# Reading a nanobody's interface with an EthD family reductase

The surface covered by this nanobody was a largely helical patch of an EthD family reductase from Streptomyces, where small and nonpolar side chains lay among acidic ones. All structures and changes in binding described here were computed, and none was checked by measurement.

Target sequence: MHRIVVEYFGPADPDAFDARYRDEHVALVRAIPGLVDFHLSHPRGLRGVTPYLVAEMSFADEDAVATALRSAELAEAREHAAGFEVASTALYTSSPRQP

Starting nanobody: QVQLQESGGGLVQAGGSLRLSCAASGTDLSTFFNGWYRQAPGKERELVAGITKYGRTFYADSVKSRFTISRDNAKNTVYLQMNSLKPEDTAVYYCAAFSVGSAADRYWGQGTQVTVSS

Predicted complex (target, then binder):
């Protein structure tokens, strides 16, 4: 499984952020081509800077990730996310391998 | 002034069909994400079906193959065709439209009741 991960830090209004994410953003993410799985978590910090929300989107392979990254649907989801009032975000891909 | 108006709800026997309509005024629905959501008493509102501004559709697993979302741009209307209805489909159904831009517009209809009797 290959992942696109978004971390959101410091929403100005966590309840409003969660509601808008649930009611609007989830729908846009689910439209992304090739999406196999979509998980959300509100991590609990143990040490260091902890994101408020982690979104993990899973794809079958690197080609599926590349297709998603070029899609109009992912661009739409990214544009929607730019409207969230958060302190910062991190966006990256992760390609797990067997050691 | 953007307004969304649902219609087509009602009482239907299990196994029956209904077609919900969501007519919009004050904007062009084709530039929005359009979704149908439902909320049963005591439950959270859930997304049932969606159609992107590019025409890609998706469905919740609980309704896949039974429900079909469509959009008629000439009528500025989004539809939800609901077939093979089950009692667990009983809920208030809401139409939504939202823009993905930085000045995000978010519009919800008032809801239409769907009741499926056994």
């Amino acid at each position: 499984m290959h992942r696109i991960v978004v971390e959101y830090f410091g929403p100005a209004d966590p309840d409003a952020f969660d509601a808008r994410y649930r009611d609007e953003h989830v729908a846009l993410v689910r439209a992304i081509p090739g999406l196999v799985d979509f998980h959300l978590s509100h991590p609990r910090g143990l040490r260091g800077v902890t994101p408020y929300l982690v979104a993990e989107m899973s794809f079958a392979d690197e080609d599926a990730v590349a297709t998603a990254l070029r899609s109009a649907e992912l661009a739409e989801a990214r544009e929607h996310a730019a409207g969230f009032e958060v302190a910062s975000t991190a966006l990256y891909t992760s390609s797990p391998r067997q050691p | 002034q953007v307004q969304l108006q649902e219609s087509g709800g009602g009482l239907v026997q299990a196994g029956g069909s209904l077609r919900l309509s969501c007519a919009a005024s004050g904007t062009d629905l084709s530039t929005f994400f359009n979704g149908w959501y439902r909320q049963a008493p005591g439950k959270e509102r859930e997304l049932v079906a969606g159609i992107t501004k590019y025409g890609r559709t998706f469905y919740a697993d609980s309704v896949k193959s039974r429900f079909t979302i469509s959009r008629d741009n000439a009528k500025n209307t989004v539809y939800l065709q609901m077939n093979s209805l089950k009692p667990e489909d009983t809920a208030v159904y809401y139409c939504a439209a939202f823009s993905v831009g930085s000045a995000a517009d978010r519009y919800w209809g008032q809801g239409t009741q769907v009741t499926v009797s056994s």

Residues are numbered sequentially along each chain, without an antibody numbering scheme. One helical stretch of the target presented D23, E24, A27, L28 and A31, with P33 in the loop beyond. Another presented A72, E73, E76, E79 and H80. The nanobody met them with its framework and its three binding loops, CDR1, CDR2 and CDR3. Every swap was made in the nanobody, starting from the best design so far.

## 1. F58N

Between the starting design and the F58N mutant, neither was predicted to be the better binder. In CDR2, F58 had lain across the target's A27, R30 and A31, whereas the smaller, polar asparagine reached only R30. Elsewhere, nanobody K53 formed a salt bridge with target E76, which may have offset the loss. The swap was not kept.

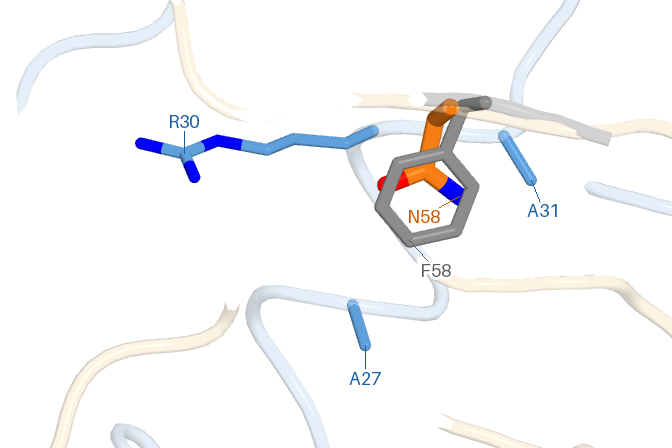
F58N beside target A27, R30 and A31, with the old side chain in gray, the new one in orange and target residues in blue. The close-ups each come from a single predicted structure, whose polar contacts are dashed; the text counts only contacts that most of the models share.

## 2. S99A and V100I

The mutant carrying S99A and V100I was predicted to bind about as tightly as the starting design. CDR3 position 99 had no lasting hold on the target as either residue. V100 had nestled against target L28, E76, E79 and H80, and the larger isoleucine kept all but H80. Nanobody K53 and Y54 gained polar contacts with E76, while R56 stopped resting on target A31. Neither swap was kept.

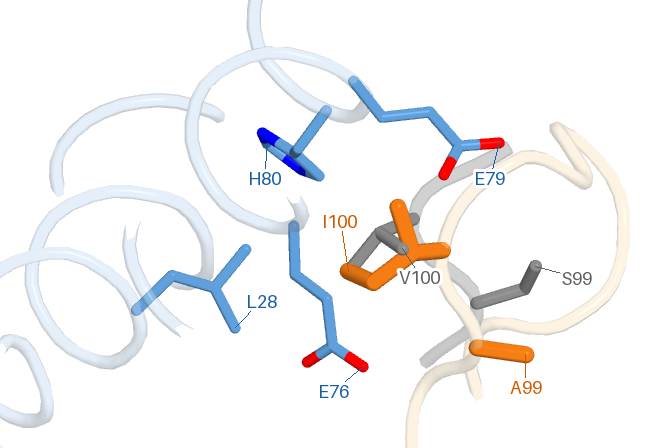
S99A and V100I, with target L28, E76, E79 and H80.

## 3. R56L

Taken on its own, R56L appeared to disfavor binding in the prediction. CDR2's R56 had hydrogen-bonded to the backbone of target A31 and rested against A31, P33 and E73. With leucine, the complex could not be modelled reliably. A side chain with no hydrogen-bonding group plausibly suited this partly acidic site poorly. Arginine stayed.

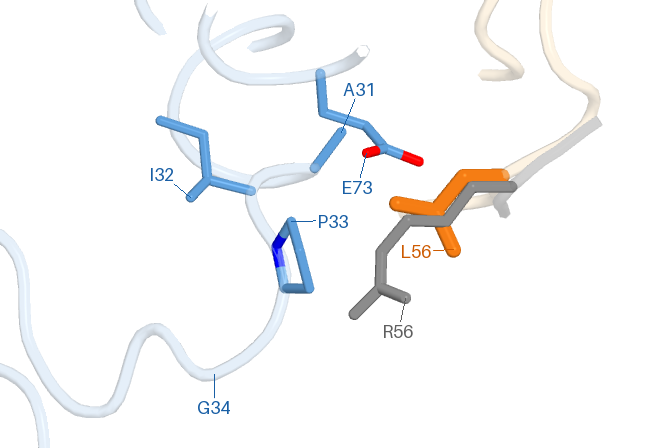
R56L near target A31, P33 and E73.

## 4. R56S

With R56S, predicted binding stayed put. Serine gave up arginine's contacts with target A31 and P33, but it touched E73 and hydrogen-bonded to it. This suggested that a suitable polar contact could stand in for length and positive charge. The swap was not carried forward.

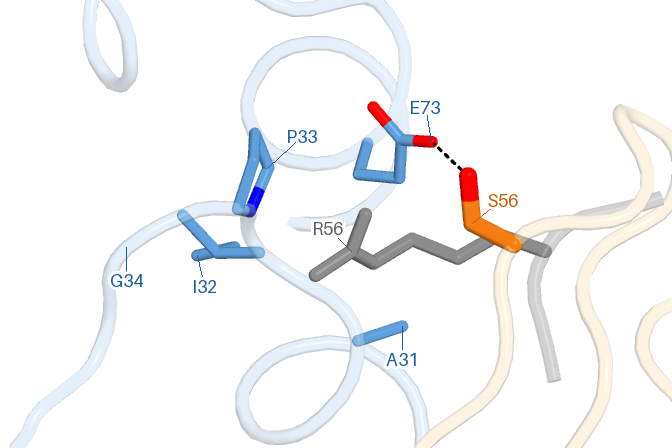
R56S near target A31, P33 and E73.

## 5. F58M

Set against the starting design, F58M was computed to be equivalent. The flexible, nonpolar methionine still covered target R30 and A31 but missed A27, and nanobody V100 lost touch with target L28. An aromatic ring thus seemed dispensable in this design, though replacing it offered no gain. F58 remained.

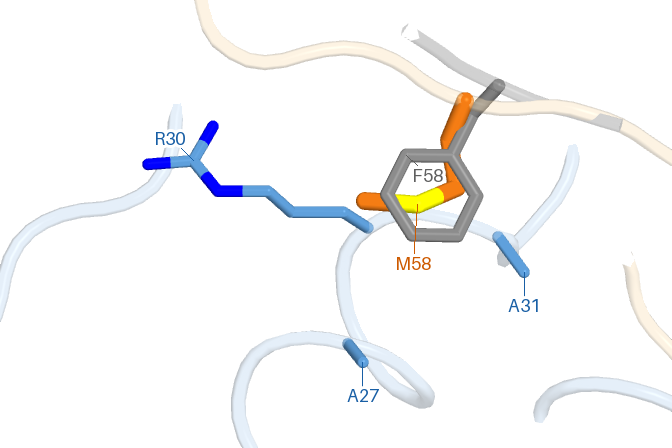
F58M beside target A27, R30 and A31.

## 6. R56F

In terms of predicted binding, R56F was a step backward from the starting design. No trustworthy arrangement of the complex emerged, so its contacts could not be read. Like leucine, phenylalanine could offer neither arginine's hydrogen bond to target A31 nor serine's to E73, and bulk apparently did not compensate. The swap was dropped.

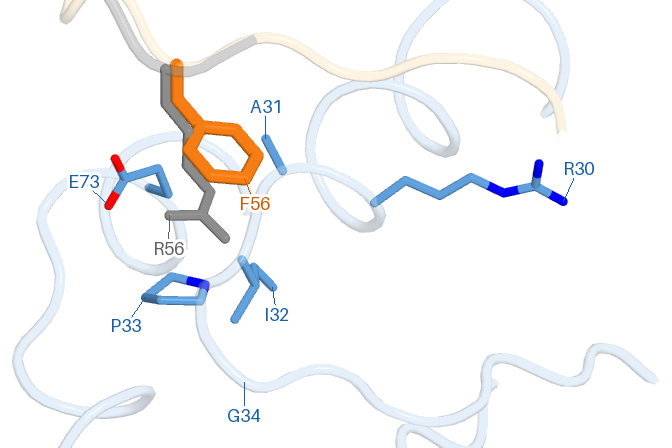
R56F near target A31, P33 and E73.

## 7. R56Q and F58K

Of the starting design and the mutant with R56Q and F58K, the predicted better binder was the starting design, by a wide margin. The mutant could not be placed on the target with confidence. Both CDR2 side chains that had covered target A31 were replaced, and lysine may have put a positive charge near target R30. Glutamine can hydrogen-bond, so polarity at position 56 was no guarantee, but neither swap could be blamed individually. Both were discarded.

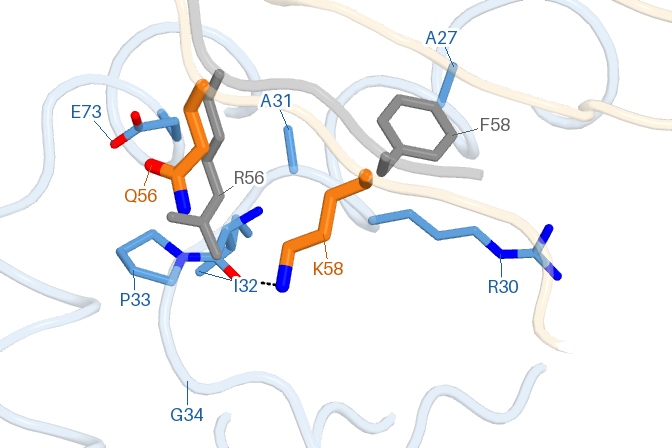
R56Q and F58K, with target A27, R30, A31, P33 and E73.

## 8. S99F

By the prediction, the S99F mutant may well have bound as tightly as the starting design. Even a large ring at this CDR3 position found no stable partner on the target. Elsewhere, nanobody K53 paired with target E76 and E44 met target R22, while R45 lost its salt bridge to target D23 and R56 stopped resting on A31. The swap was not kept.

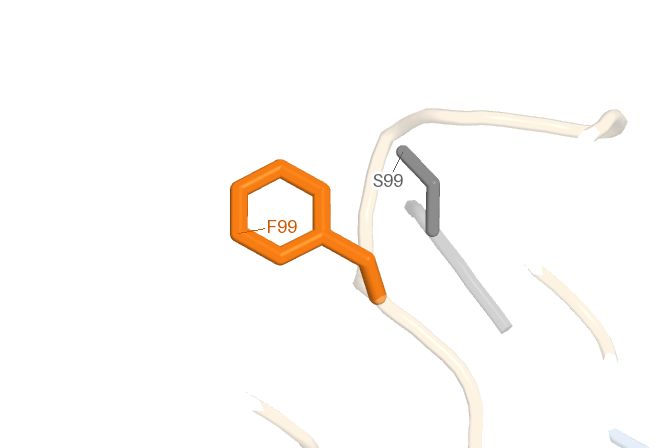
S99F, with no target residue near enough to draw.

## 9. Y54R

On its own, Y54R appeared to favor binding in the model. The CDR2 tyrosine had leaned on target A72, whereas arginine formed a salt bridge with E76. Nanobody E44 also gained contact with target R22. A positive side chain plausibly suited a helix bearing E73, E76 and E79. This mutant became the best design so far.

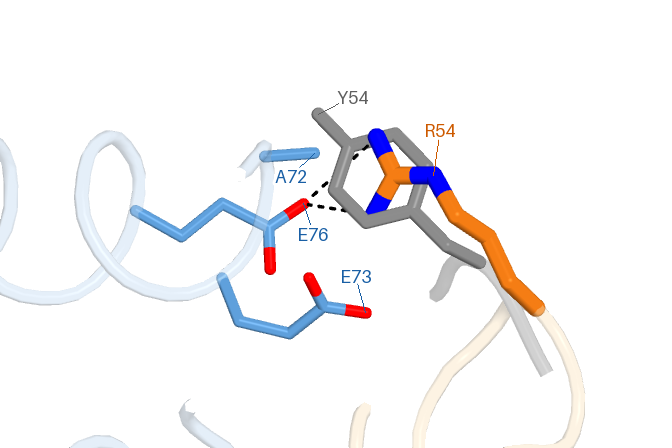
Y54R beside target A72, E73 and E76.

## 10. F98M and R106N

With F98M and R106N together, predicted binding held about level with the best design so far. In CDR3, F98 had covered target E24 and L28, but methionine reached only E24. Asparagine traded R106's salt bridge with E24 for a hydrogen bond, and removed a positive charge from beside target R20. That relief may have balanced the losses, which included nanobody R54's bridge to E76 and V100's contact with H80. Neither swap was kept.

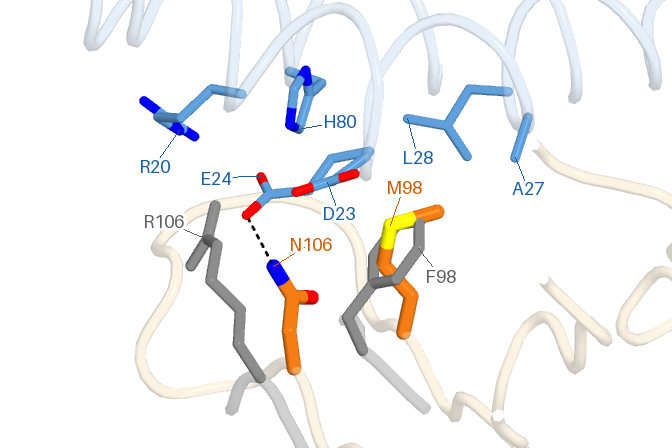
F98M and R106N, with target R20, E24 and L28.

## 11. R56M

Compared with the best design so far, R56M was computed to be far worse, and it yielded no dependable model of the complex. By now R56 rested against target P33 and E73 without its hydrogen bond to A31, so that bond could not be the whole explanation. Methionine has much of arginine's reach, which suggested that the missing feature was a polar tip near acidic E73. Arginine stayed.

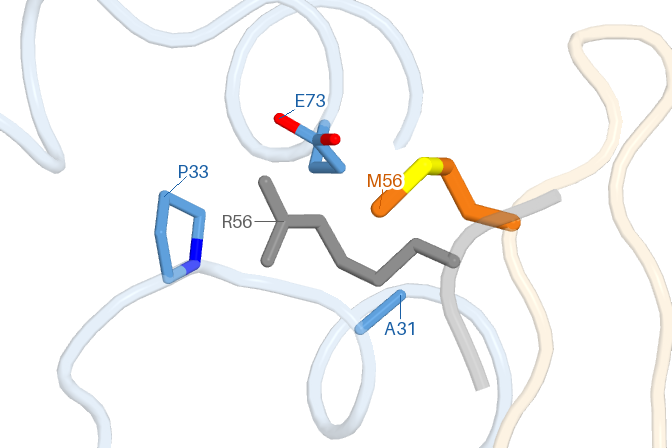
R56M near target A31, P33 and E73.

## 12. A103P and R106K

For predicted binding, the pair A103P and R106K was an improvement over the best design so far. A103 had made no persistent contact, and proline only grazed target R20. Lysine kept the salt bridge to target E24, with less close contact, and still sat near the like charge of R20. Nanobody R54 lost its bridge to E76. These contacts did not explain the gain, although proline might have stiffened CDR3 in a useful shape. Both swaps were carried forward.

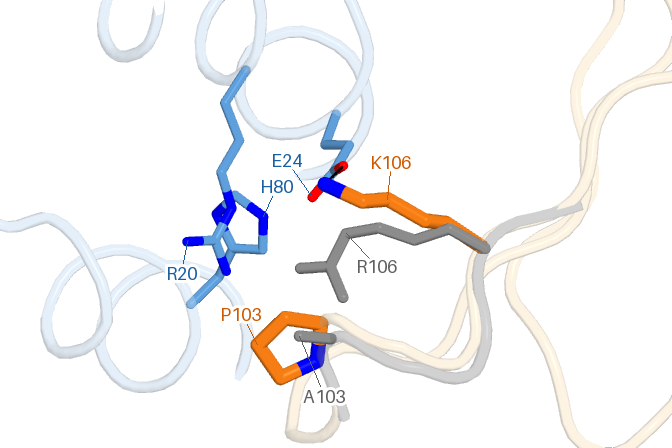
A103P and R106K, with target R20, E24 and H80.

## 13. F58N

When F58N was tried again, the best design so far was the better predicted binder of the two. Asparagine touched target R30 and A31 but lost A27. Nanobody Y37 and E44 lost close contact with target D23 and R22, while F33 and R54 gained it with L28 and A72, and K106 was no longer near R20. The same swap had been neutral earlier, so its cost seemed to depend on the surrounding design. F58 remained.

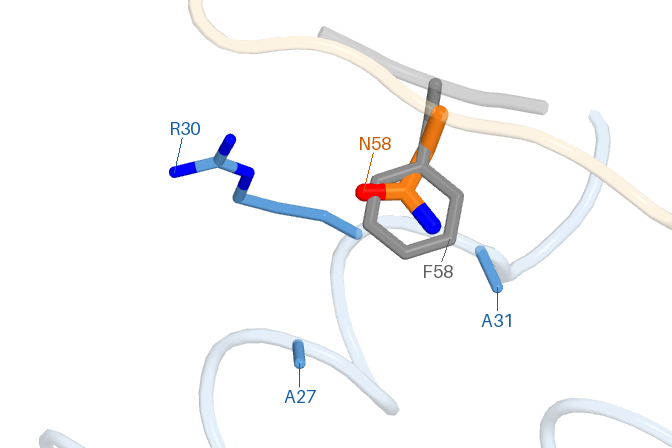
F58N beside target A27, R30 and A31.

## 14. F58L and V100I

The mutant with F58L and V100I was predicted to bind less tightly than the best design so far. Leucine reached only target A31, giving up A27 and R30, while isoleucine kept all of valine's partners. Nanobody R54 regained its bridge to E76, E44 left R22, and K106 was no longer near R20. Reduced coverage at position 58 was the likelier cause, but the swaps were not separated in this design. Both were dropped.

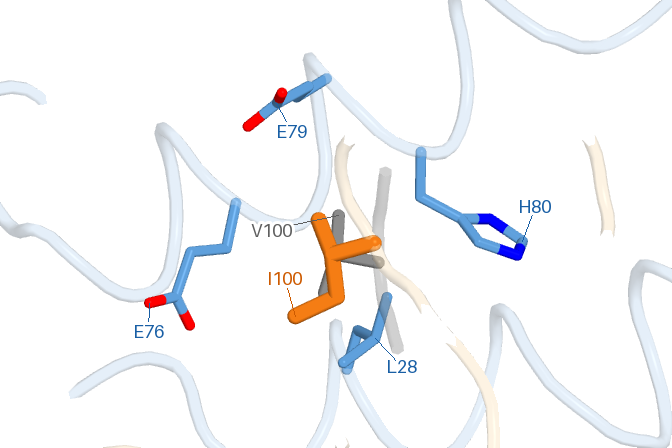
V100I among target L28, E76, E79 and H80.

## 15. F98R

Taken alone, F98R appeared to disfavor predicted binding strongly. F98 had lain against target E24 and L28, and the mutant gave no convincing bound structure. Although E24 might look like a partner for arginine, the swap probably forced a charge against nonpolar L28. That reading fit the earlier tolerance of methionine alongside R106N. Phenylalanine stayed.

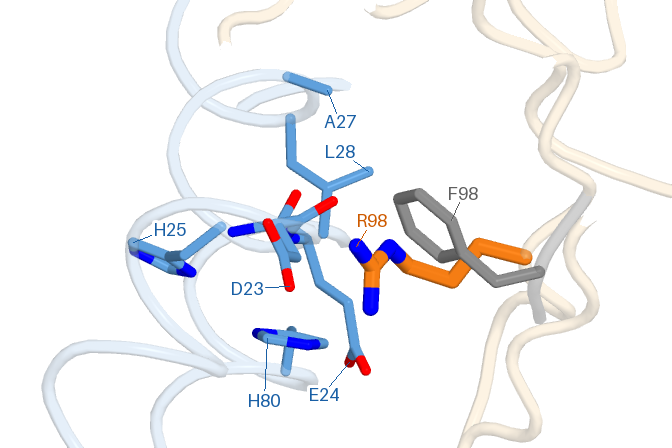
F98R, laid onto the earlier design's pose, near target E24, A27 and L28.

## 16. F32K

With F32K, predicted binding went up. Neither residue at this CDR1 position held a lasting contact with the target, though nanobody R54 recovered its salt bridge with E76. Direct contacts at the swapped position therefore explained nothing. Lysine may have altered the loop or added a general attraction to the acidic surface. This mutant became the best design so far.

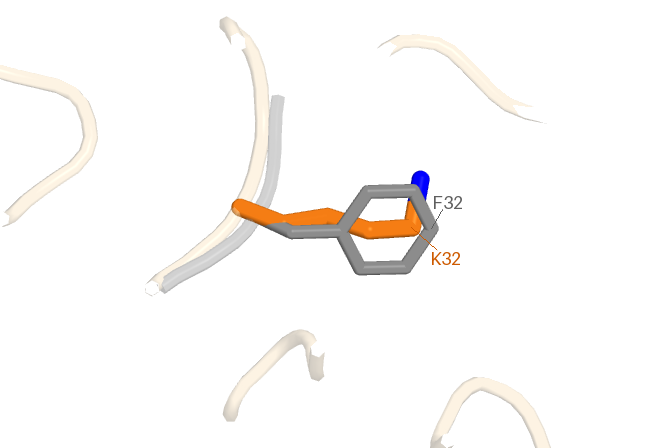
F32K, with no target residue near enough to draw.

## 17. K106R

Against the best design so far, K106R was computed to be equivalent. Both residues lay against target E24, formed a salt bridge with it and sat near positive R20. Arginine also touched R20, while nanobody R56 lost contact with target A31. This near tie hinted that proline had contributed more than lysine in mutant 12, though the design had since changed. Lysine stayed.

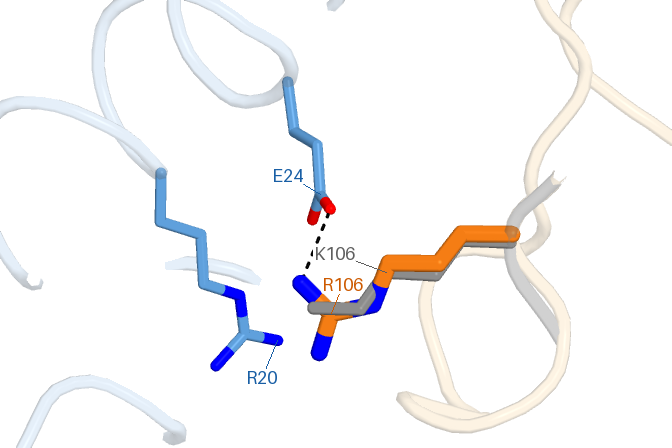
K106R beside target R20 and E24.

## 18. F33T and G101S

In terms of predicted binding, F33T with G101S was a large improvement over the best design so far. CDR1's F33 had pressed on target A27, whereas threonine only brushed A27, L28 and E76. CDR3 position 101 skimmed target E79 as either glycine or serine. Nanobody R56 gained contact with E73, and R54 lost its bridge to E76. The contacts did not account for so large a gain. Removing a bulky ring may have eased the fit, or serine may have steadied CDR3, but neither was tested alone. Both swaps were kept.

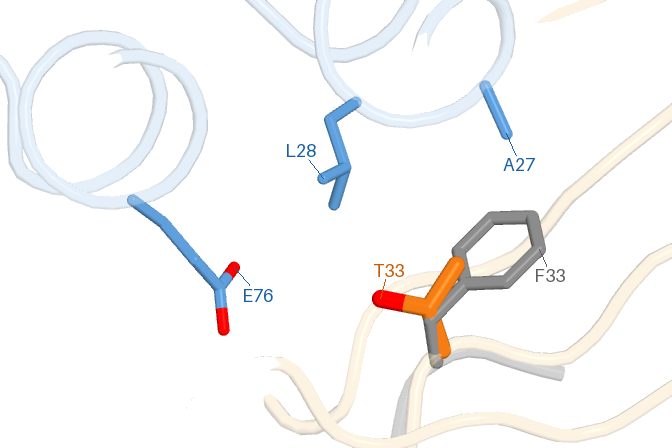
F33T near target A27, L28 and E76.

## What this target wants from a binder

The best design overall carried F32K, F33T, Y54R, G101S, A103P and K106 in place of R106. It was predicted to bind far better than the starting nanobody, and its interface was modelled with confidence.

Final nanobody: QVQLQESGGGLVQAGGSLRLSCAASGTDLSTKTNGWYRQAPGKERELVAGITKRGRTFYADSVKSRFTISRDNAKNTVYLQMNSLKPEDTAVYYCAAFSVSSPADKYWGQGTQVTVSS

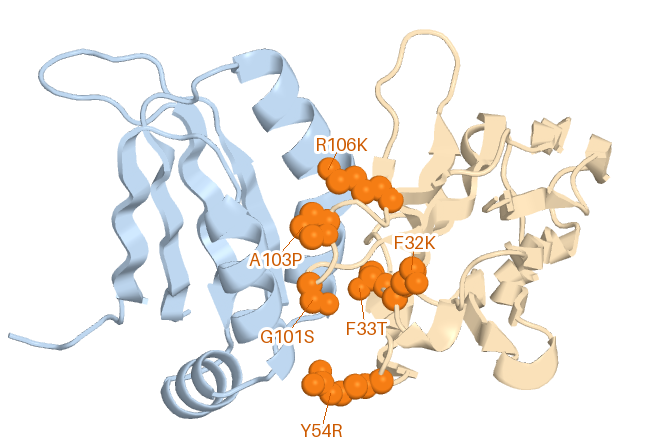
The final complex, with the target in pale blue, the nanobody in pale orange and side chains that differ from the start as orange spheres.

The predictions favored nonpolar cover over the target's A27, L28 and A31, supplied by nanobody F58, F98 and V100 together with framework L47. Phenylalanine was the safest choice at 58 and 98, and isoleucine showed no advantage at 100. Framework Y37, R45 and W108 gathered around target D23, though they were never varied.

Around that center, the predictions favored polar or positive side chains facing the target's acids: arginine, or in one design serine, at 56 near E73, and lysine or arginine at 106 for E24. Arginine was favored at 54, but its bridge to E76 came and went, and K53 made that bridge in the final model. Lysine at 32, proline at 103 and the pairing of threonine at 33 with serine at 101 accompanied gains while touching the target little or not at all.

The predictions argued against nonpolar residues at 56, arginine at 98, R56Q combined with F58K, and asparagine or possibly leucine at 58 in the later designs.